# Nanobody substitutions against a CBS domain protein

The target is a CBS domain-containing protein from Chloroflexota.

Target sequence: MLVKDRMTPNPVTITTDTSLKEALELVRSKSFRHLPVLDEDGKLAGIVTEKSLVYASPTSATSLSVFEVDYILSRTKIGQVIQGEIITVGPDLPIEEAARVMVDHRIGCLPVVEGDELVGIISDTDIFRVLVEGLGGGHPSLRITVVIPEEVGSLARVTRCIADQGANIHSMGMFWGERPQDRVVAFRLEGVERETVMQALEADGFQVTGVWEPDDR

Starting nanobody, numbered sequentially rather than by an antibody scheme: QVQLVESGGGVVQAGGSLRLSCAASGSIFSIEGMAWYRQAPGNVRRLVAAISTSGGRTNYEDSVRGRFTISRDNAENTVSLQMNSLKPEDTAIYYCNVNYQLRGADYSIISWGQGTQVTVSS

Structure prediction before any mutation:
């Protein structure tokens, strides 16, 4: 799964001549969290968020009337207030690597650039949708957490044990264990009772560390 | 981390010339593009000239075409702007802008220099 598979292509943009008022209205009324800013030649010059726009705005704490604030916002242009470096990725980057860039740089959004052209935008929300899809978030299924050895064939053995119970693996994720010799696998299972699959896994020498189901209470 | 160092600004009489230079230093794997922008007081930062890596294509703002020349030195990771026939309207802070990739990185960075003042007196 690549950035281009999950990005918003051809995103809504603003220009360096866009007013602060107009940009705030777009961010607030359209639920856009991040707006790329283009110069007059269509080159990426910045990116703005509601937080960055509010920071650039007159503080309304004490001294300005609504009309004075509105006037200032209408006359201040984005190209006068945008600053900072812009981190971008290519459309062919794997999605988990884009997520790592977001984590490492503490940013929630990456413009997607191919050559000199802005081709998309990918956000932490897009990454979360991938996580929900990949791990079965919201699906009414049995969630089971299993510790397996970090060695060739461990995943095959644990998945075979699950299959022998007639269970379908709806989704799964593999994670680091506490020790480097261990892996932790979270499964979403269908077509099996928790006691049946837990007993089978434990009989095969696998440690079950968590079981969860949607609560009907 | 890449540092961008601009030089060559100053005060010049109308009709004169200046050469701006911007050197990028650090563990750079590739430079995808370089450009010069300018910002007069109270105005937005606007593109003056750009040069791309992939074809040597150049682009100029209409008001500087024929007077300004952008060039790059890939061996030195340097972009230059030769400014001839300067006018008082060219007075601004000039910023270099570089799109680059660090060695070992799977992302790109667009960075601005600190700016260099150009003042054209009549």
């Amino acid at each position: 799964m690549l950035v281009k598979d999950r990005m918003t292509p051809n995103p809504v943009t603003i220009t360096t001549d866009t007013s602060l008022k107009e940009a705030l209205e777009l961010v607030r009324s359209k639920s856009f969290r991040h707006l790329p800013v283009l110069d007059e030649d269509g080159k990426l010059a910045g990116i703005v968020t509601e937080k960055s726009l509010v920071y650039a705005s007159p503080t309304s704490a004490t001294s300005l009337s609504v009309f004075e604030v509105d006037y200032i916002l209408s006359r201040t242009k984005i190209g006068q207030v945008i600053q900072g470096e812009i981190i971008t990725v290519g459309p062919d980057l794997p999605i988990e690597e884009a997520a790592r860039v977001m984590v490492d740089h503490r940013i929630g959004c990456l413009p997607v650039v191919e050559g000199d052209e802005l081709v998309g935008i990918i956000s932490d929300t897009d990454i979360f949708r991938v996580l929900v899809e990949g791990l079965g978030g919201g699906h009414p299924s049995l969630r089971i957490t299993v510790v397996i050895p970090e060695e060739v064939g461990s995943l095959a053995r644990v998945t075979r044990c699950i299959a022998d119970q007639g269970a379908n693996i709806h989704s799964m994720g593999m994670f680091w264990g506490e020790r480097p010799q261990d892996r932790v696998v979270a499964f979403r299972l269908e077509g099996v009772e928790r006691e049946t699959v837990m007993q089978a896994l434990e009989a095969d020498g696998f440690q079950v560390t968590g079981v969860w189901e949607p609560d009907d209470r | 981390q890449v540092q961008l160092v601009e030089s060559g600004g100053g005060v010049v009489q109308a009709g004169g010339s200046l050469r701006l230079s911007c050197a990028a230093s650090g563990s750079i794997f590739s430079i995808e593009g370089m450009a010069w922008y300018r910002q007069a007081p109270g105005n937005v930062r606007r593109l003056v000239a750009a040069i791309s890596t992939s074809g040597g294509r150049t682009n100029y703002e209409d008001s500087v075409r024929g007077r300004f020349t952008i060039s790059r030195d890939n061996a030195e990771n340097t972009v230059s702007l030769q400014m001839n026939s300067l006018k008082p309207e060219d007075t601004a802070i000039y910023y270099c802008n570089v799109n680059y990739q660090l060695r070992g990185a799977d992302y790109s960075i667009i960075s601005w220099g600190q700016g260099t003042q150009v003042t054209v007196s009549s």

Every structure and binding effect described here is computed, and none has been measured.

## 1. N59Y and S108L

Problem: What happens when the binder takes N59Y in CDR2 and S108L in CDR3?

Solution: Predicted affinity decreases sharply. In the starting design, Asn59 hydrogen-bonds to target Asp41, and Ser108 makes a backbone-to-backbone hydrogen bond with target Thr88. The variant has no reliable docked position. Both substitutions replace small polar side chains with larger, more hydrophobic ones, and either could be responsible.

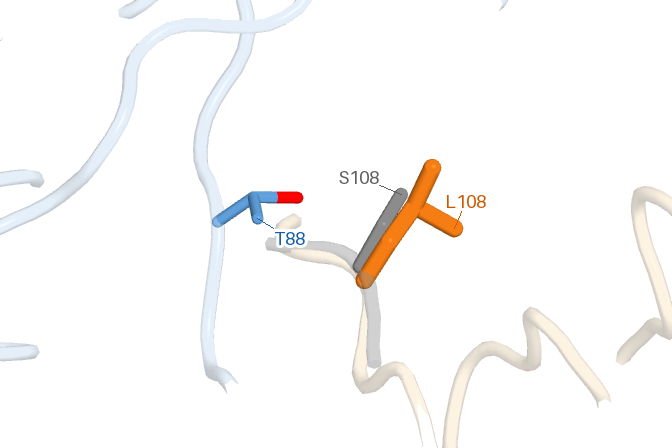
S108L beside target Thr88, with the old side chain in gray, the new one in orange and target residues in blue. These views use one predicted model apiece and draw its polar contacts as dashes; the text goes by what most predictions agree on, which may be fewer bonds.

## 2. S108G and I110Y

Problem: How does the binder respond to S108G and I110Y, both in CDR3?

Solution: It is predicted to bind far worse. The original Ile110 packs against target Leu44 and Ile86 and hydrogen-bonds to Ile86 through the backbone. The variant cannot be placed with confidence. Glycine may loosen this stretch, or tyrosine may crowd a space suited to isoleucine.

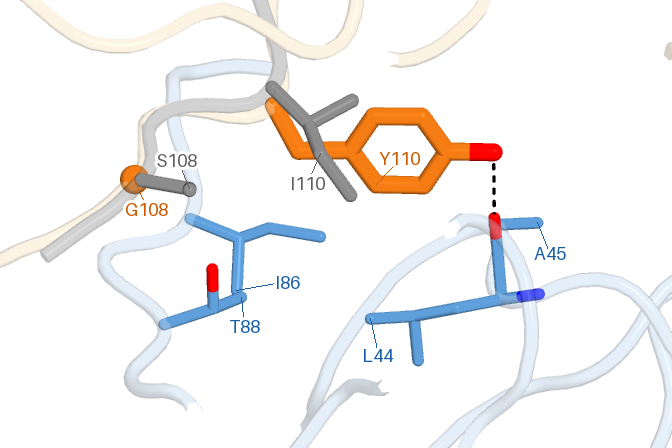
I110Y and S108G with target Leu44, Ala45, Ile86 and Thr88.

## 3. S108T

Problem: What does S108T do on its own?

Solution: The modelled interface deteriorates. Binder Thr108 keeps the backbone hydrogen bond to target Thr88, and binder Ile110 even gains packing against that residue. The contacts therefore do not explain the decline.

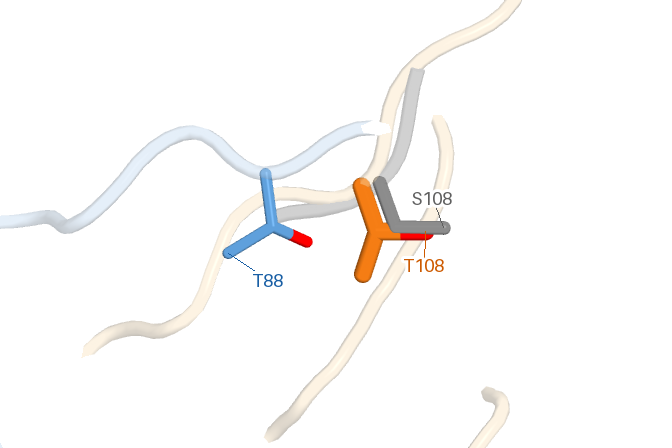
S108T next to target Thr88.

## 4. S108N

Problem: And S108N, at the same position?

Solution: Predicted affinity increases, and this variant becomes the running best. Binder Asn108 makes the same backbone bond to target Thr88 that serine and threonine make, so no new contact accounts for the gain. Asparagine is polar and, unlike threonine, unbranched at its beta carbon, which may suit the local backbone shape.

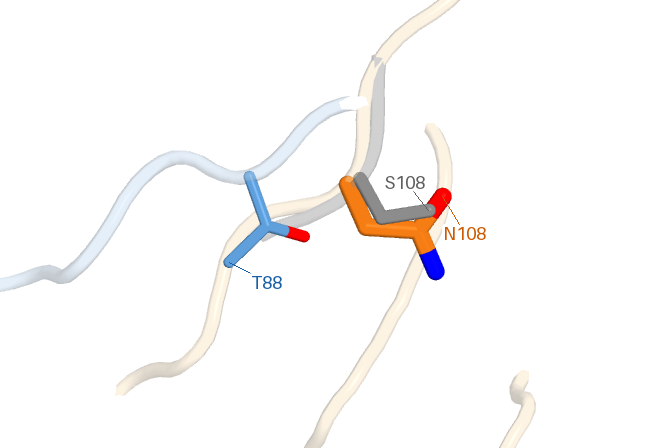
S108N next to target Thr88.

## 5. S52Q and S111L

Problem: What follows from S52Q in CDR2 together with S111L in CDR3?

Solution: The modelled interface deteriorates badly. In the running best, Ser52 only grazes target Asp116, while Ser111 rests against target Glu85 and hydrogen-bonds to it. No dependable complex emerges for the variant. Leucine's side chain cannot hydrogen-bond, a plausible cost, although the longer glutamine may also contribute.

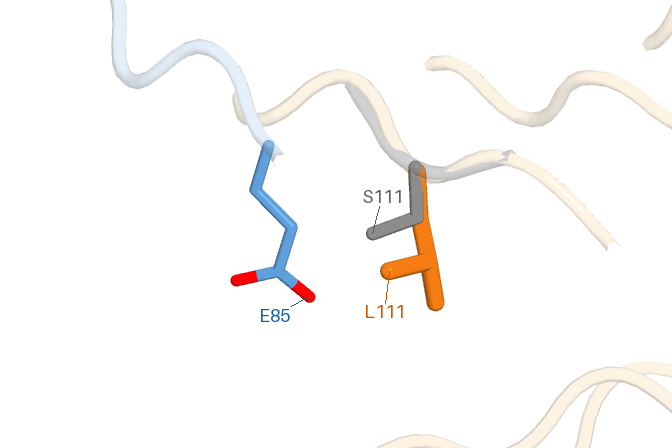
S111L near target Glu85, with the variant overlaid on the earlier design's pose.

## 6. I110W

Problem: How does the single CDR3 substitution I110W fare?

Solution: Predicted affinity falls steeply. In the running best, Ile110 lies against target Ile86 and shares a backbone hydrogen bond with it. Tryptophan alone is enough to leave the docking uncertain. Its broad double ring probably does not fit where the two backbones come so close.

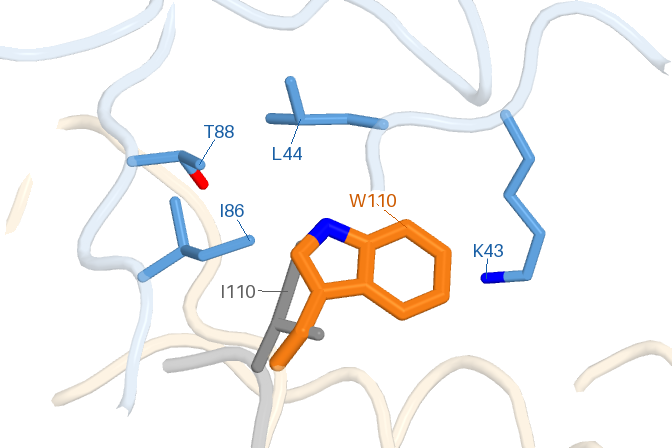
I110W overlaid on the earlier design's pose, among target Lys43, Leu44, Ile86 and Thr88.

## 7. Y100W and I110Y

Problem: What is the effect of pairing Y100W with I110Y in CDR3?

Solution: This variant is predicted to bind much worse. Before the change, binder Tyr100 just brushes target Glu85 and binder Ile110 sits against target Ile86; afterwards, no binding arrangement is convincing. Crowding at position 110 would agree with the earlier aromatic substitutions there, but Y100W cannot be ruled out.

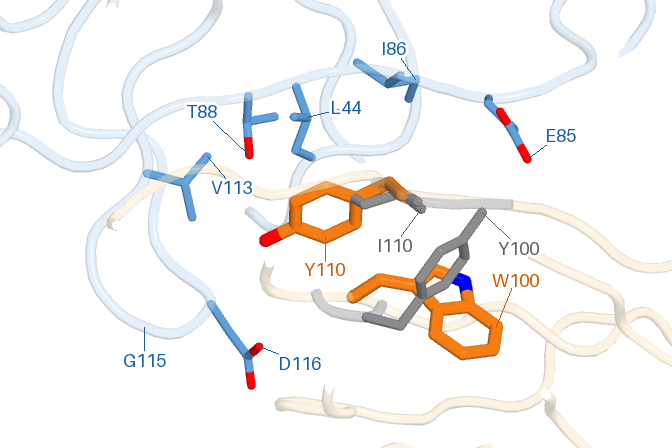
I110Y and Y100W with nearby target residues, including Leu44, Glu85, Ile86 and Thr88.

## 8. S54A and N97R

Problem: What do S54A in CDR2 and N97R at the start of CDR3 do together?

Solution: They cause a large decrease in predicted affinity. Binder Ser54 has no lasting contact with the target, and binder Asn97 lightly touches target Lys43. The variant does not dock reliably. Arginine could bring unwelcome bulk and positive charge toward that lysine, though the loss of the serine may matter too.

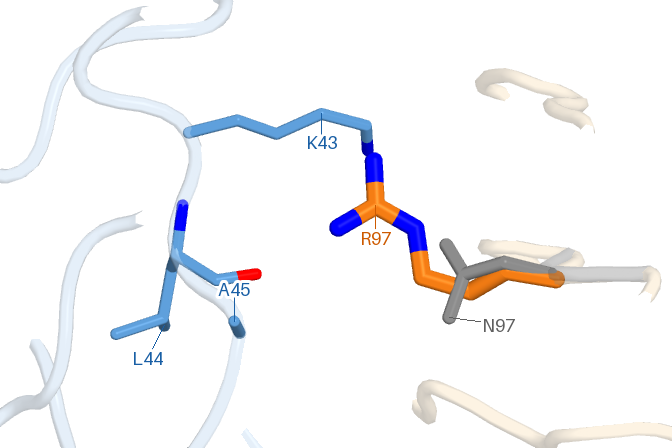
N97R near target Lys43, Leu44 and Ala45, superimposed on the earlier design's pose.

## 9. S54I

Problem: What about S54I alone?

Solution: The modelled interface deteriorates severely, and the binder's position becomes uncertain. Since Ser54 has no persistent target partner, contacts offer no explanation. Both alanine and isoleucine remove its hydroxyl, so one possibility is that the serine helps CDR2 hold its shape.

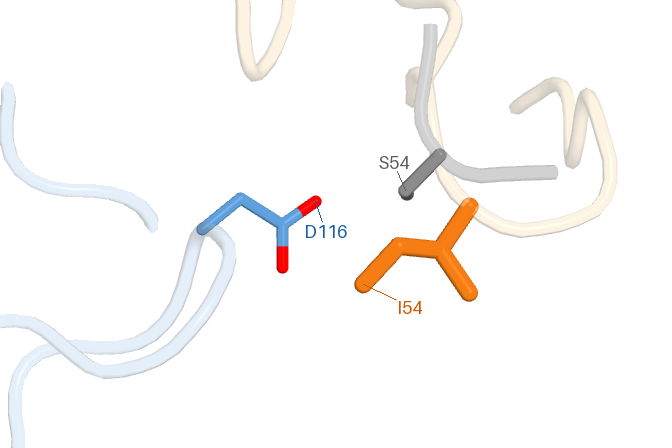
S54I with target Asp116.

## 10. Y100L

Problem: How does the binder do with only Y100L in CDR3?

Solution: It is predicted to bind far worse, with no trustworthy placement on the target. The faint contact between binder Tyr100 and target Glu85 seems too small to explain this. Tyrosine may instead support the loop's conformation in a way that neither leucine nor tryptophan reproduces.

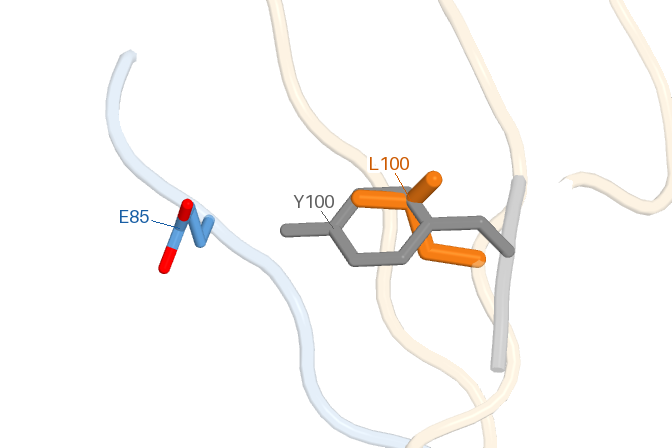
Y100L near target Glu85, shown on the earlier design's pose.

## 11. D106P and S111N

Problem: What comes of combining D106P and S111N in CDR3?

Solution: The modelled interface improves, and both substitutions join the running best. Binder Asp106 packs against target Leu93 but puts a negative charge close to target Glu97. The uncharged Pro106 only skims target Val89, Leu93, Glu97, Arg100 and Val101. Binder Asn111 preserves serine's packing and hydrogen bond with target Glu85, and framework Gln39 gains a hydrogen bond to the backbone of target Gln80.

Relief of charge repulsion and a stiffer loop are both plausible benefits, but neither substitution is tested alone.

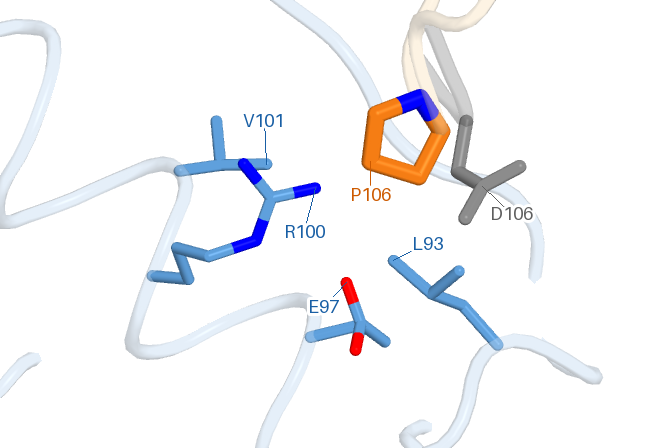
D106P with target Leu93, Glu97, Arg100 and Val101.

## 12. S30R, I31V and G56D

Problem: What happens with S30R and I31V in CDR1, plus G56D in CDR2?

Solution: Predicted affinity increases, so all three are carried into the running best. None of these positions makes a sustained target contact, before or after.

The differences appear elsewhere. The backbone of binder Gly33 gains a hydrogen bond to target Asp116, binder Tyr37 packs against target Asp39, and binder Arg46 forms a salt bridge with target Glu40. Binder Gln39 loses its bond to target Gln80. This suggests an indirect adjustment in how the nanobody sits, with no single substitution identifiable as the cause.

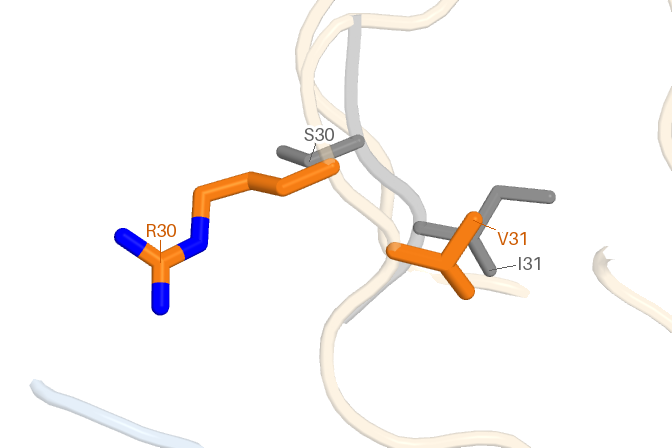
S30R and I31V, with no target residue close enough to draw.

## 13. N99D and Q101K

Problem: How do the CDR3 substitutions N99D and Q101K affect binding?

Solution: The variant is predicted to bind much worse. In the running best, Asn99 makes glancing contact with target Gly115 and Asp116, while Gln101 has no regular partner. The new pair leaves no credible docked model. Aspartate at position 99 may be repelled by target Asp116, although the lysine's share is unknown.

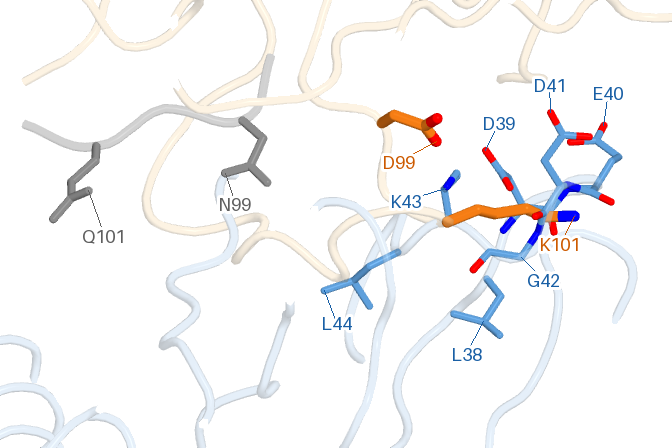
N99D and Q101K laid onto the earlier design's pose, with target residues Leu38 through Leu44.

## 14. S52T and I110P

Problem: What results from S52T in CDR2 with I110P in CDR3?

Solution: The modelled interface deteriorates greatly. Binder Ser52 is at the edge of contact with target Asp116. Binder Ile110 by now packs against target Leu44 and Thr88, while keeping its backbone bond to Ile86. The variant's docking is unresolved. Proline lacks a backbone NH and restricts the chain's geometry, so it may disrupt that pairing, but S52T could also play a part.

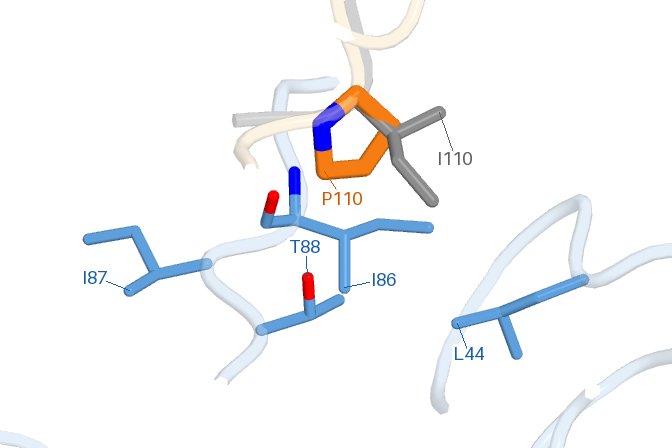
I110P with target Leu44, Ile86, Ile87 and Thr88, superimposed on the earlier design's pose.

## 15. L102K

Problem: What does L102K in CDR3 change?

Solution: Predicted affinity decreases. Neither leucine nor lysine at this position stays in contact with the target, but framework Leu47 loses a backbone hydrogen bond to target Glu40. Any effect is presumably indirect, perhaps through a shift in the loop.

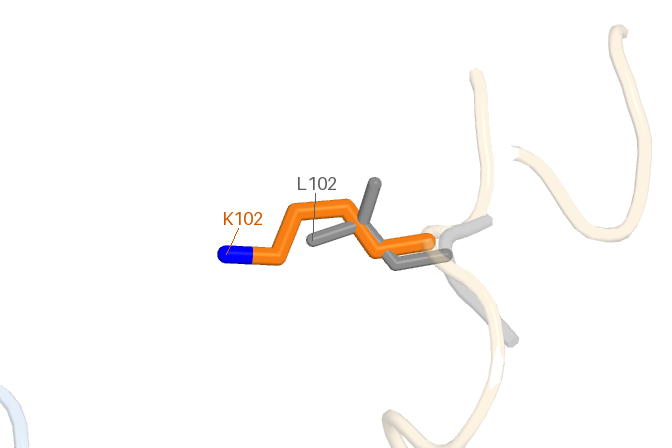
L102K, with no target residue near enough to show.

## 16. I109K and I110F

Problem: How do the neighboring substitutions I109K and I110F perform?

Solution: Together they are predicted to bind far worse. Binder Ile109 rests on target Glu85, and binder Ile110 on target Leu44 and Thr88. Although lysine could in principle pair with the glutamate, the variant finds no well-defined position. Phenylalanine may crowd the site as other aromatics seem to, but its effect cannot be separated from the lysine's.

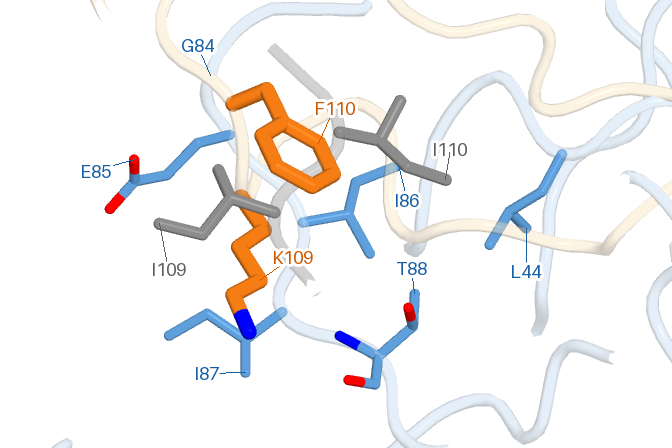
I109K and I110F on the earlier design's pose, with target Leu44 and Gly84 through Thr88.

## 17. N59I, Y107H and N108K

Problem: What is the combined effect of N59I in CDR2 with Y107H and N108K in CDR3?

Solution: Predicted affinity decreases steeply. In the running best, Asn59 packs against and hydrogen-bonds to target Asp41. Binder Tyr107 lies against target Ile87, Val101 and His105, also hydrogen-bonding to the histidine, and binder Asn108 pairs with the backbone of target Thr88.

The variant cannot be docked with confidence. Isoleucine gives up side-chain hydrogen bonding, histidine offers less hydrophobic surface, and lysine adds length and charge; any of these could contribute.

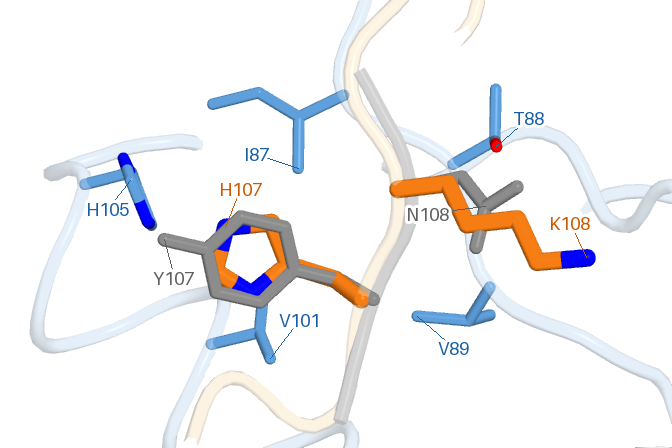
Y107H and N108K with target Ile87, Thr88, Val89, Val101 and His105.

## The final design

The overall best is variant 12, which carries S30R, I31V, G56D, D106P, S108N and S111N. It is predicted to bind far better than the starting nanobody, and its interface is modelled with confidence.

Final sequence: QVQLVESGGGVVQAGGSLRLSCAASGSIFRVEGMAWYRQAPGNVRRLVAAISTSGDRTNYEDSVRGRFTISRDNAENTVSLQMNSLKPEDTAIYYCNVNYQLRGAPYNIINWGQGTQVTVSS

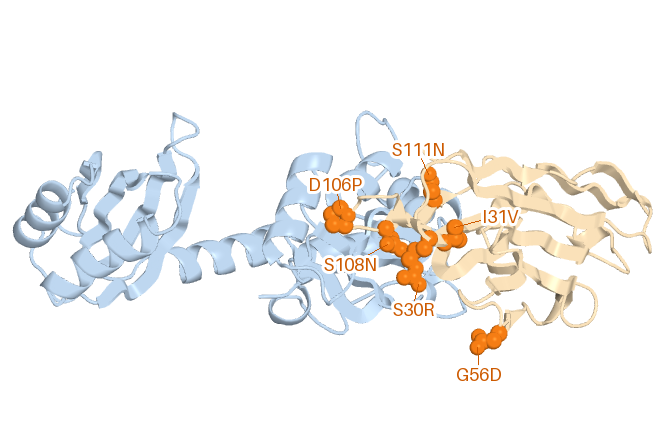
The final complex, with the target in pale blue, the binder in pale orange and side chains that differ from the start as orange spheres.

## What this target wants from a binder

The predictions favor a CDR3 that runs along the target strand, with binder Asn108 and Ile110 bonding to the backbones of target Thr88 and Ile86. Asparagine does best among the residues tried at 108, and isoleucine at 110. Binder Tyr107 supplies a ring for the patch formed by target Ile87, Val101 and His105, while binder Ile109 and the small, polar Asn111 rest on target Glu85. An uncharged proline at 106, near target Glu97, is favored in combination with Asn111.

The framework and the other loops complete the modelled interface, largely by meeting acidic residues with hydrogen-bond donors and positive charge. Binder Tyr37 bonds to target Asp39, Asn59 to target Asp41 and the Gly33 backbone to target Asp116, while binder Arg46 forms salt bridges with target Asp17 and Glu40. Binder Val44 and Leu47 add packing, and the backbones of binder Gly42 and Arg45 bond to target Gln80 and Gly79, respectively.

The predictions argue against tryptophan at binder position 110 and threonine at 108. Other aromatics or proline at 110, and hydrophobic replacements at 59 or 111, also look unfavorable, though they appear only alongside other substitutions. Binder Ser54, Tyr100 and Leu102 are best retained: they make little or no target contact, yet a single substitution at each lowers predicted affinity.